# Nanobody design against a mycobacterial Suppressor of fused-like protein

The target was a Suppressor of fused-like domain-containing protein from Mycobacterium, possibly a single domain of it: MSLDSVRAHLRDYFGVEPASASVTFLGVEPIEVLRFGVGELVNYVSLGCSREPPHVEVVLRLRDPGPATGLARSMAVLAATPAVEGVELVGDALIDLGAPLWTGAPFTAMLLGPSEIPDHDAVGFLSATPITATEAAWVRLKGADAMRQAWEHDGVDVLDPYRPAAQPH

The starting binder was a 117-residue nanobody: EVQLVESGGGLVQPGGSLRLSCVGSGRTSGINIMGWYRQAPGQEPEFLARISRDGYAEYADSVKGRFTISRDLAKSTVYLQMDYLKPEDTAVYYCNAQGRVSANDAWGQGTQVTVSS

Predicted structure:
């Protein structure tokens, strides 16, 4: 598998040319983050996470917030986690950065889940949903399924970059 | 593996203050975030506060303005300063340490805080 092949797959899937940023880490291959603007939505997709098992890239989708200073770096930090910490990213994983995902964001963590992007040459894709510290704590205590059920029950728009934290019941 | 030991709990009157400490030992180099939770009898556990290695702190709305989290990275220690304590703050307080991925959480055994006249 090659990252150039994955990039082409993503370009075909989204139907637009992405913007790109590369983020370097000490002792780790650089992570590229692709930004695809599609209508009112923006998709940030990692390129480089799949170098490590279980060979996935991560995708974060939002209603376009305009400038989201730092979001590409946050995605790169998430994507570098397998290489830096020696762990595998799997569905339902909680990735807690402990800092705002972008300047002014109420979200400091991401909850991984299934993605609609088809696999390509044994590279899979996981969604990353921005969540607040309170929601991250709830996921730790109750699990990812409970968080998603609460969002569904309360009609929460998880793509809204300005949404308030869901309150546990 | 990481072991956490809380201290500083006790009995205090309403309006009083306490400072909790949590010392981490073992393989502490992987810790990214340390934090505090509490659980009163018959209640669900409640998140209170957390702080990252970079010093970024976040608080639950229920304690914002009254509780302050801080840390000493060299000692792998986190503190919770609790001011203006109320009877409803009575609970067992637990320290938590985590890496970036949730699978590696460590928890202390807890320290009792009782706020009573």

The site centred on a target strand, L94 to D96, and the following loop, L97 to P100. Nearby lay T108 and two helical stretches, one bearing V77, T81 and E85, the other running from A133 to K142. The nanobody's CDR1 and CDR2 met D96 and the loop, its CDR3 ran along the strand, and its framework residues Y37, E44, P45 and F47 faced target A137, L141 and K142.

Residues are numbered sequentially along each chain, not by an antibody scheme. All structures and outcomes here were computed, and no affinity was measured. Each candidate made one swap in the baseline, meaning the best design up to that point, and was compared with it.

## 1. I to Y at position 33

Swapping I to Y at position 33, in CDR1, was predicted to weaken binding. Binder I33 had rested against target D96 and G98. Tyrosine kept the G98 contact and added a hydrogen bond to its backbone, but left D96. Binder R50 also lost target T108 and A133, and binder S52 lost G98, suggesting that the ring crowded neighbouring CDR2. The baseline kept I33.

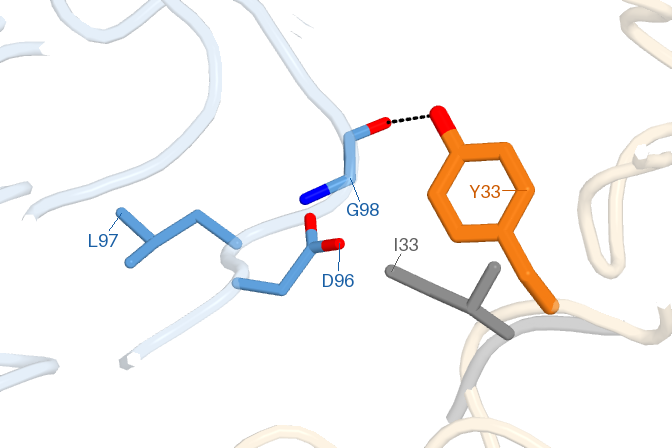
I to Y at position 33 near target D96, L97 and G98, with the old side chain gray, the new one orange and target residues blue. Each close-up shows one of several predicted models, with close polar atoms joined by dashes; the text follows the consensus of the predictions, so the two can differ.

## 2. D to S at position 105

Affinity was expected to fall with D to S at position 105, in CDR3. The aspartate had formed a salt bridge with target R140, whereas the uncharged serine made no lasting contact. Binder Y37 gained a hydrogen bond to R140, but binder E58 lost target T108 and binder R100 lost target I95. The new bond apparently could not make up for these losses, and D105 stayed.

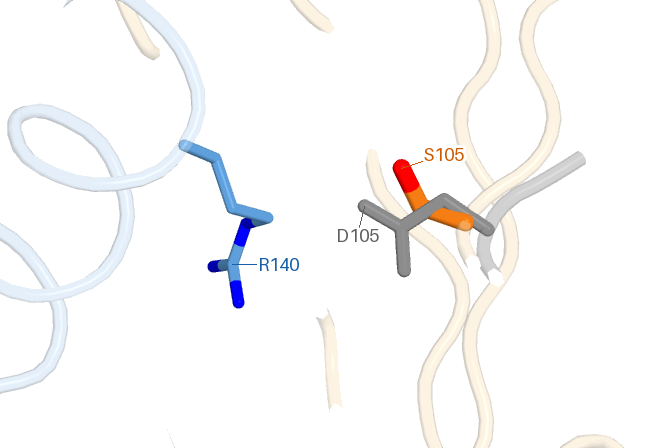
D to S at position 105, shown with target R140.

## 3. Y to L at position 56

This candidate changed Y to L at position 56, in CDR2, and was predicted to bind more weakly. Tyrosine had covered target A99 and P100, while leucine reached only A99. Binder E58 also came away from target T108 and A133. Aromatic rings stack well against proline, which may be why a smaller aliphatic side chain fell short. The swap was dropped.

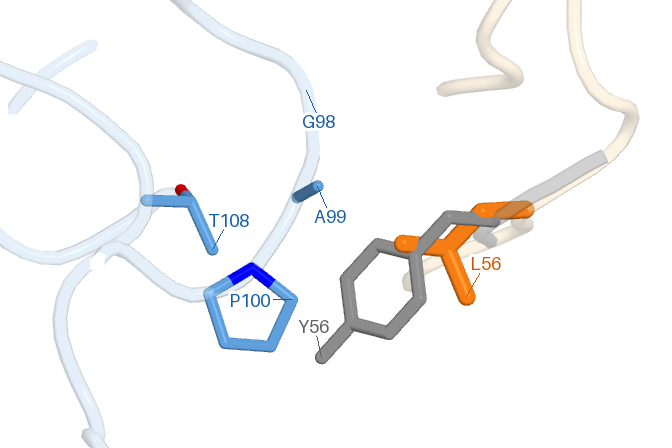
Y to L at position 56 beside target G98, A99, P100 and T108.

## 4. S to N at position 52

S to N at position 52, in CDR2, was predicted to strengthen binding. Serine had simply lain against target G98. Asparagine preserved that contact and added a hydrogen bond to the G98 backbone. Glycine leaves its backbone accessible, and the slightly longer amide side chain probably had the right reach to use it. This candidate became the baseline.

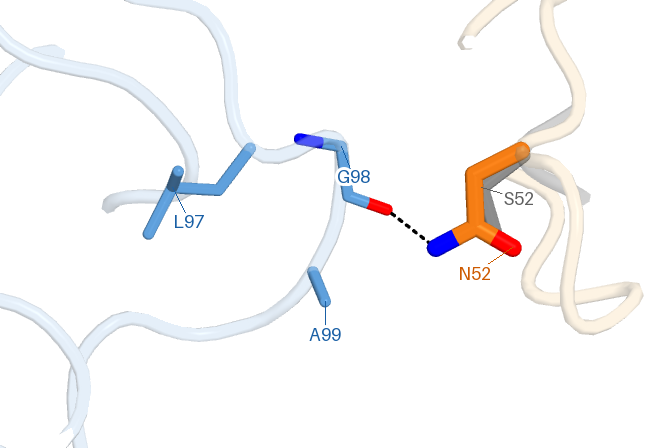
S to N at position 52 beside target L97, G98 and A99.

## 5. D to E at position 105

Changing D to E at position 105 was expected to reduce affinity. Both acids lay against target R140 and formed a salt bridge with it, so the contacts did not explain the difference. Glutamate's extra flexibility might have carried a cost, but that is conjecture. The baseline retained aspartate.

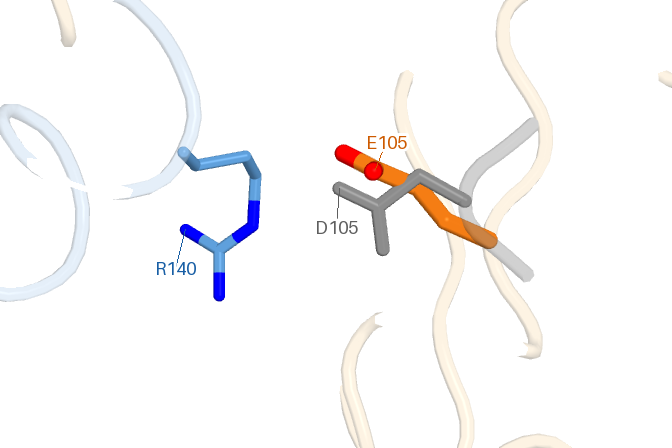
D to E at position 105, shown with target R140.

## 6. E to W at position 58

With E to W at position 58, in CDR2, predicted binding weakened sharply. Glutamate had hydrogen-bonded to target T108 and sat against both T108 and A133. Tryptophan kept only A133, and binder R50 lost its own hydrogen bond to T108. The bulky indole likely disrupted the polar arrangement around the threonine hydroxyl. E58 was kept.

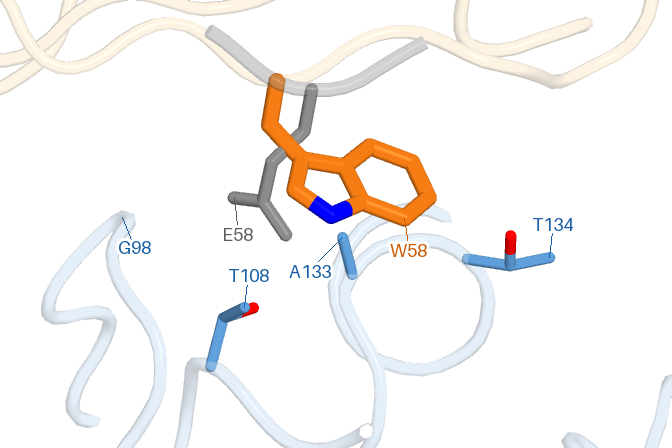
E to W at position 58 among target G98, T108, A133 and T134.

## 7. Q to A at position 98

The swap of Q to A at position 98, in CDR3, was expected to enhance affinity. Glutamine had hydrogen-bonded to target D96 and R140, while alanine only grazed R140, so the contacts alone did not account for the gain. Those target residues already had charged partners in binder R50 and D105, and the glutamine may have cost more in crowding or desolvation than its bonds returned. Binder A98 joined N52 in the baseline.

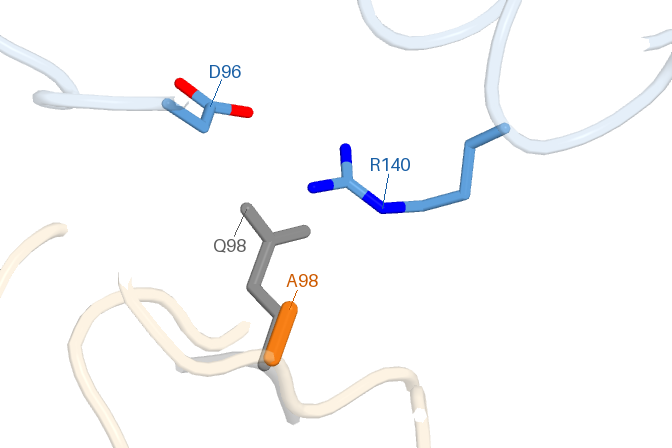
Q to A at position 98, shown with target D96 and R140.

## 8. I to F at position 33

A large loss of affinity was predicted for I to F at position 33. Where isoleucine had fitted against target D96 and G98, phenylalanine just brushed D96. Binder N32 lost its hydrogen bond to the D96 backbone, and binder N52 no longer sat snugly against G98. As with tyrosine, a ring seemed too bulky here, and this one had no hydroxyl to offer a compensating bond. Isoleucine remained.

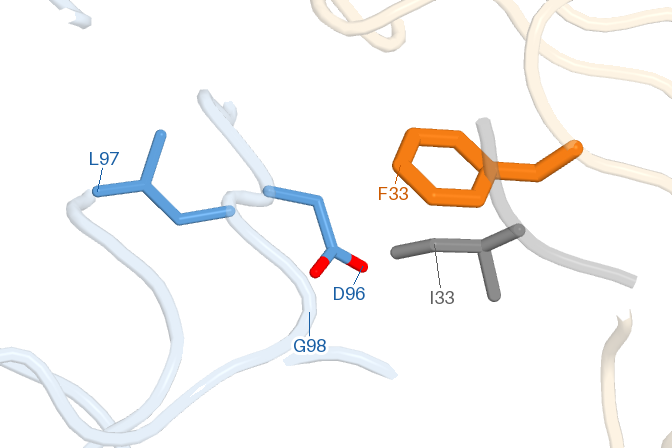
I to F at position 33 near target D96, L97 and G98.

## 9. N to T at position 52

N to T at position 52 was predicted to weaken binding greatly. Threonine gave up the hydrogen bond to target G98 and hardly met that residue. Binder N32, F47 and Y56 lost contacts with target D96, A133 and A99, respectively, although CDR3 gained some with target R140 and I95. Since serine had been tolerated, threonine's extra methyl branch was a plausible cause. The baseline kept N52.

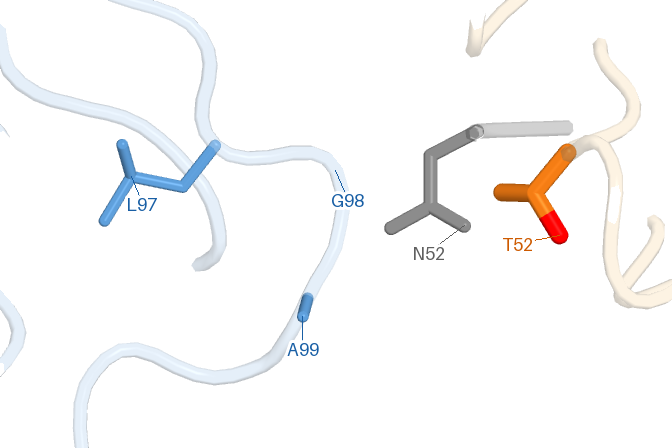
N to T at position 52 beside target L97, G98 and A99.

## 10. Y to T at position 56

Expected affinity dropped steeply with Y to T at position 56. Threonine held neither target A99 nor P100, presumably because it was too short. The hydrogen bonds from binder N32 to target D96 and from binder R50 and E58 to target T108 also disappeared, while binder R100 gained a contact with target I95. The tyrosine thus appeared to steady the surrounding interface, and it was retained.

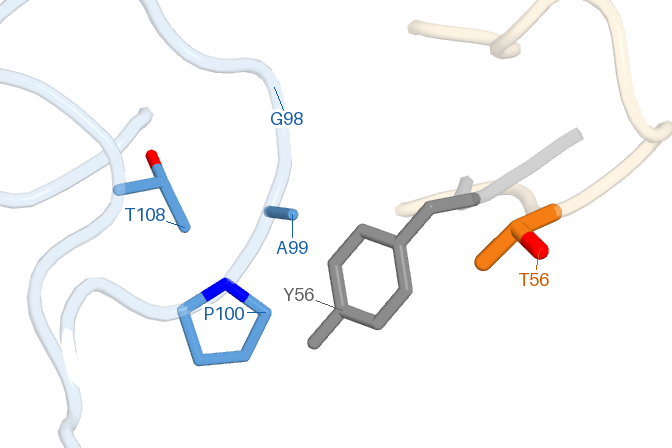
Y to T at position 56, shown with target G98, A99, P100 and T108.

## 11. Y to S at position 56

Replacing Y with S at position 56 gave much weaker predicted binding. Serine likewise left target A99 and P100 uncovered. Binder R100 again picked up target I95, but binder N32, F47 and R50 lost contacts with target D96, A133 and T108, respectively. Taken with leucine and threonine, this suggested that the position depended on a broad surface, for which a hydroxyl was no substitute. Y56 stayed.

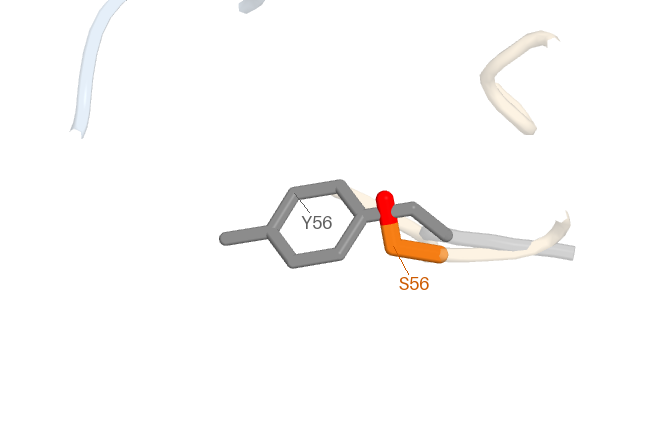
Y to S at position 56, with the old binder laid onto the new pose and no target residue near enough to be drawn.

## 12. N to H at position 52

The candidate with N to H at position 52 was expected to have far lower affinity. Histidine can form hydrogen bonds, yet it replaced neither asparagine's bond to target G98 nor its close fit there. Binder N32, Y37 and R50 lost contacts, while binder E44, P45 and R100 found new ones with target H169, K142 and I95. The ring may have been too large, shifting the nanobody on the site. The swap was not kept.

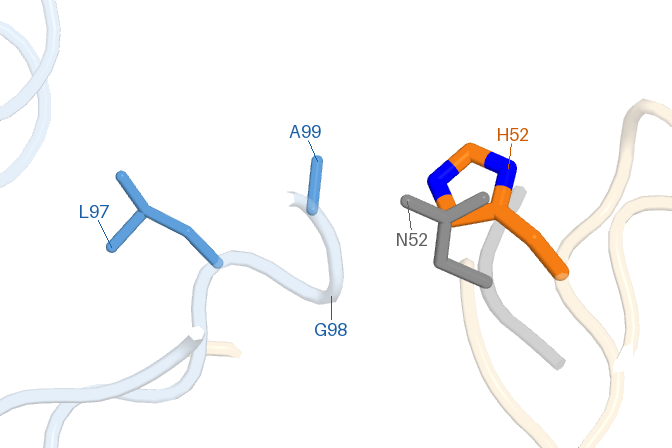
N to H at position 52, shown with target L97, G98 and A99.

## 13. S to G at position 102

S to G at position 102, in CDR3, left predicted binding essentially unchanged. Glycine kept the backbone-to-backbone hydrogen bond with target L94, but lacked serine's close contact with L94 and its hydrogen bond to target R140. Binder V101 lost target V87 and I95, while binder R100 gained I95. The main chain seemed to matter more here than the side chain. With no clear gain, the baseline kept serine.

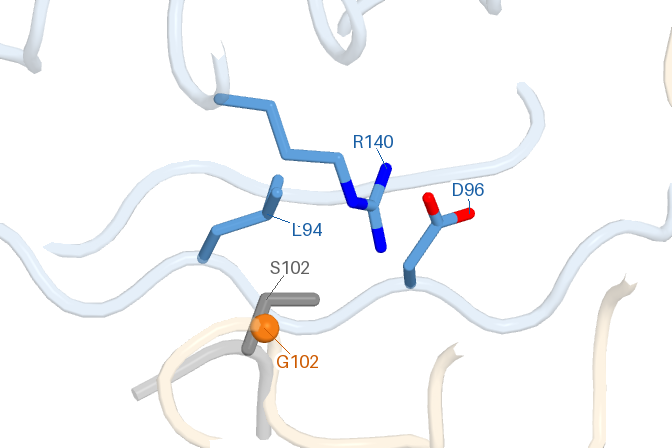
S to G at position 102 near target L94, D96 and R140.

## 14. R to I at position 100

Binding was predicted to strengthen with R to I at position 100, in CDR3. Arginine had lain against target V77 and L97 and formed a salt bridge with target E85. Isoleucine gave these up, kept the backbone hydrogen bond with target D96, and settled against target T81, which binder V101 now touched too. An exposed salt bridge often contributes little, and a compact branched residue may have better suited both the strand-like backbone and the largely nonpolar surroundings. Binder I100 was carried forward with N52 and A98.

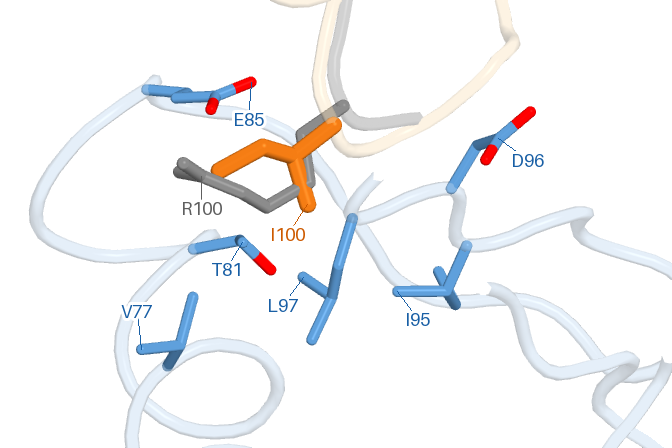
R to I at position 100 among target V77, T81, E85, I95, D96 and L97.

## 15. N to I at position 52

Swapping N to I at position 52 was expected to reduce affinity drastically. In this baseline, asparagine hydrogen-bonded to the backbone of both target L97 and G98. With isoleucine, the nanobody could not be placed reliably, so no new contacts could be read. A branched side chain with no polar group probably fitted poorly against exposed backbone. N52 remained.

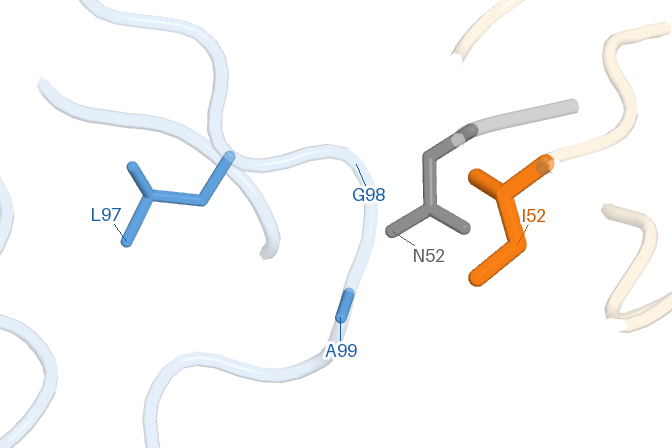
N to I at position 52, shown with target L97, G98 and A99.

## 16. N to F at position 52

For N to F at position 52, predicted binding was far weaker. The modelled placement was again too uncertain to interpret. Phenylalanine is bulky and its side chain cannot reproduce asparagine's hydrogen bonds to target L97 and G98. Together with the earlier swaps, this pointed to a need for a small polar residue without a branch next to the backbone. The baseline was unchanged.

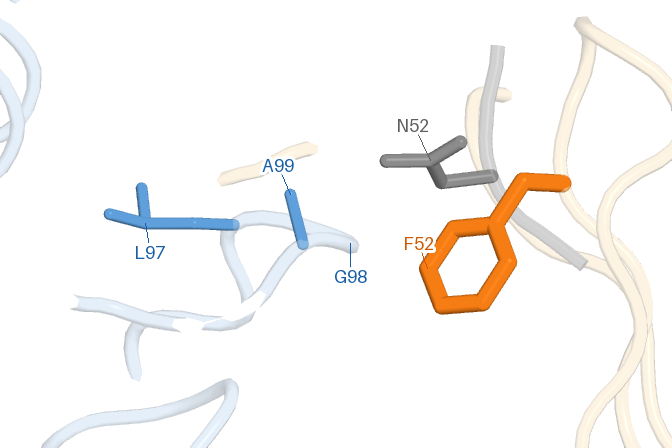
N to F at position 52, shown with target L97, G98 and A99.

## 17. S to Y at position 102

S to Y at position 102 was predicted to weaken binding. Tyrosine preserved both the backbone hydrogen bond and the close contact with target L94, and additionally leaned on target R140. No lost contact explained the result. One possibility is that the ring hindered R140, the partner of binder D105, which would fit glycine being tolerated. Serine stayed.

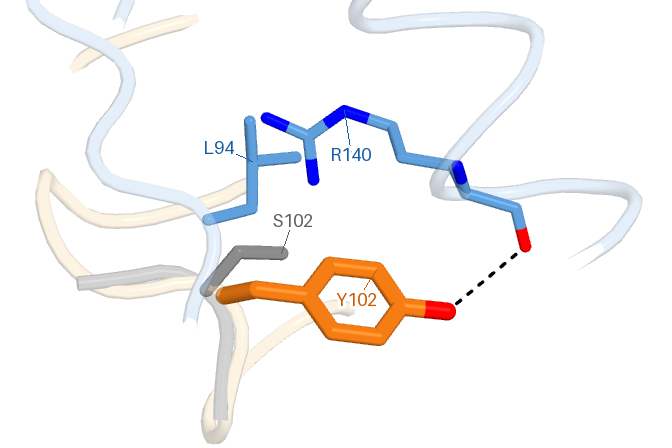
S to Y at position 102, shown with target L94 and R140.

## 18. E to T at position 58

Lower affinity was expected from E to T at position 58. Threonine still touched target A133 but lost glutamate's hydrogen bond and close contact with target T108, and binder I33 slipped off target G98. Both replacements at this position gave up T108, suggesting that glutamate's reach and its carboxylate mattered together. The swap was dropped.

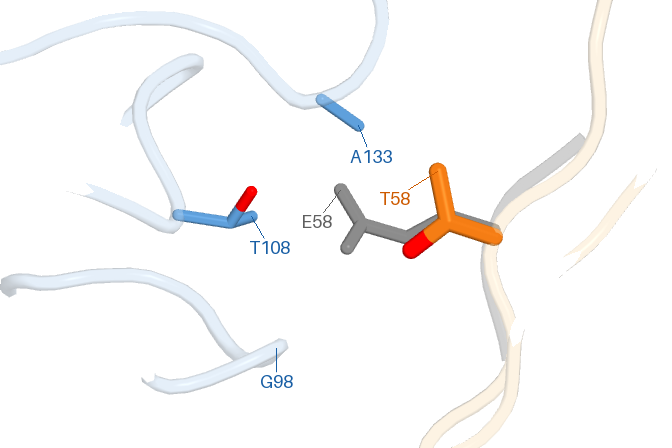
E to T at position 58 near target G98, T108 and A133.

## The final design

The best design overall was candidate 14, which combined S to N at position 52, Q to A at position 98 and R to I at position 100. Its interface was modelled with confidence, and it was predicted to bind far more strongly than the starting nanobody.

Final sequence: EVQLVESGGGLVQPGGSLRLSCVGSGRTSGINIMGWYRQAPGQEPEFLARINRDGYAEYADSVKGRFTISRDLAKSTVYLQMDYLKPEDTAVYYCNAAGIVSANDAWGQGTQVTVSS

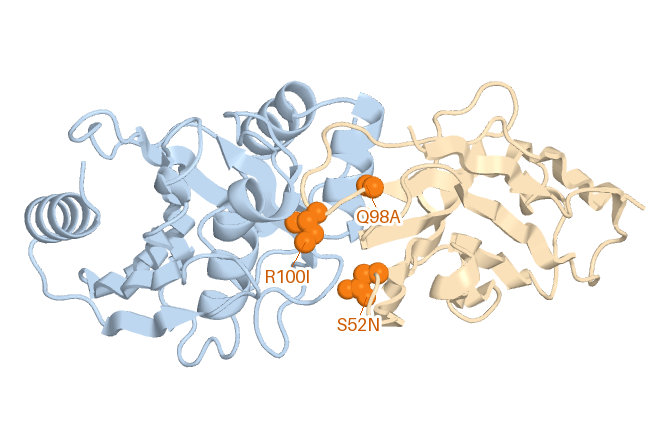
The whole final complex, with the target pale blue, the binder pale orange and the side chains that differ from the start as orange spheres.

## What this target wants from a binder

At the target's L97 to P100 loop, the predictions favored a close fit: isoleucine at binder position 33, asparagine at 52 to hydrogen-bond with the backbone, and tyrosine at 56 to cover A99 and P100. They disfavored aromatic rings at 33, rings or beta-branched side chains at 52, and smaller residues at 56.

Along the target's L94 to D96 strand, they favored backbone pairing through binder positions 100 and 102, with isoleucine rather than arginine at 100 and a small residue at 102. Alanine was preferred to glutamine at binder position 98, despite making fewer hydrogen bonds.

Among the polar partners, they favored binder E58 for target T108 and binder D105 for target R140, where even glutamate did less well. Binder N32, R50 and V101 and the framework contacts with target A137, L141 and K142 also carried the modelled interface, but were never swapped. Overall, the predictions favored keeping these contacts intact and avoiding extra bulk that disturbed them.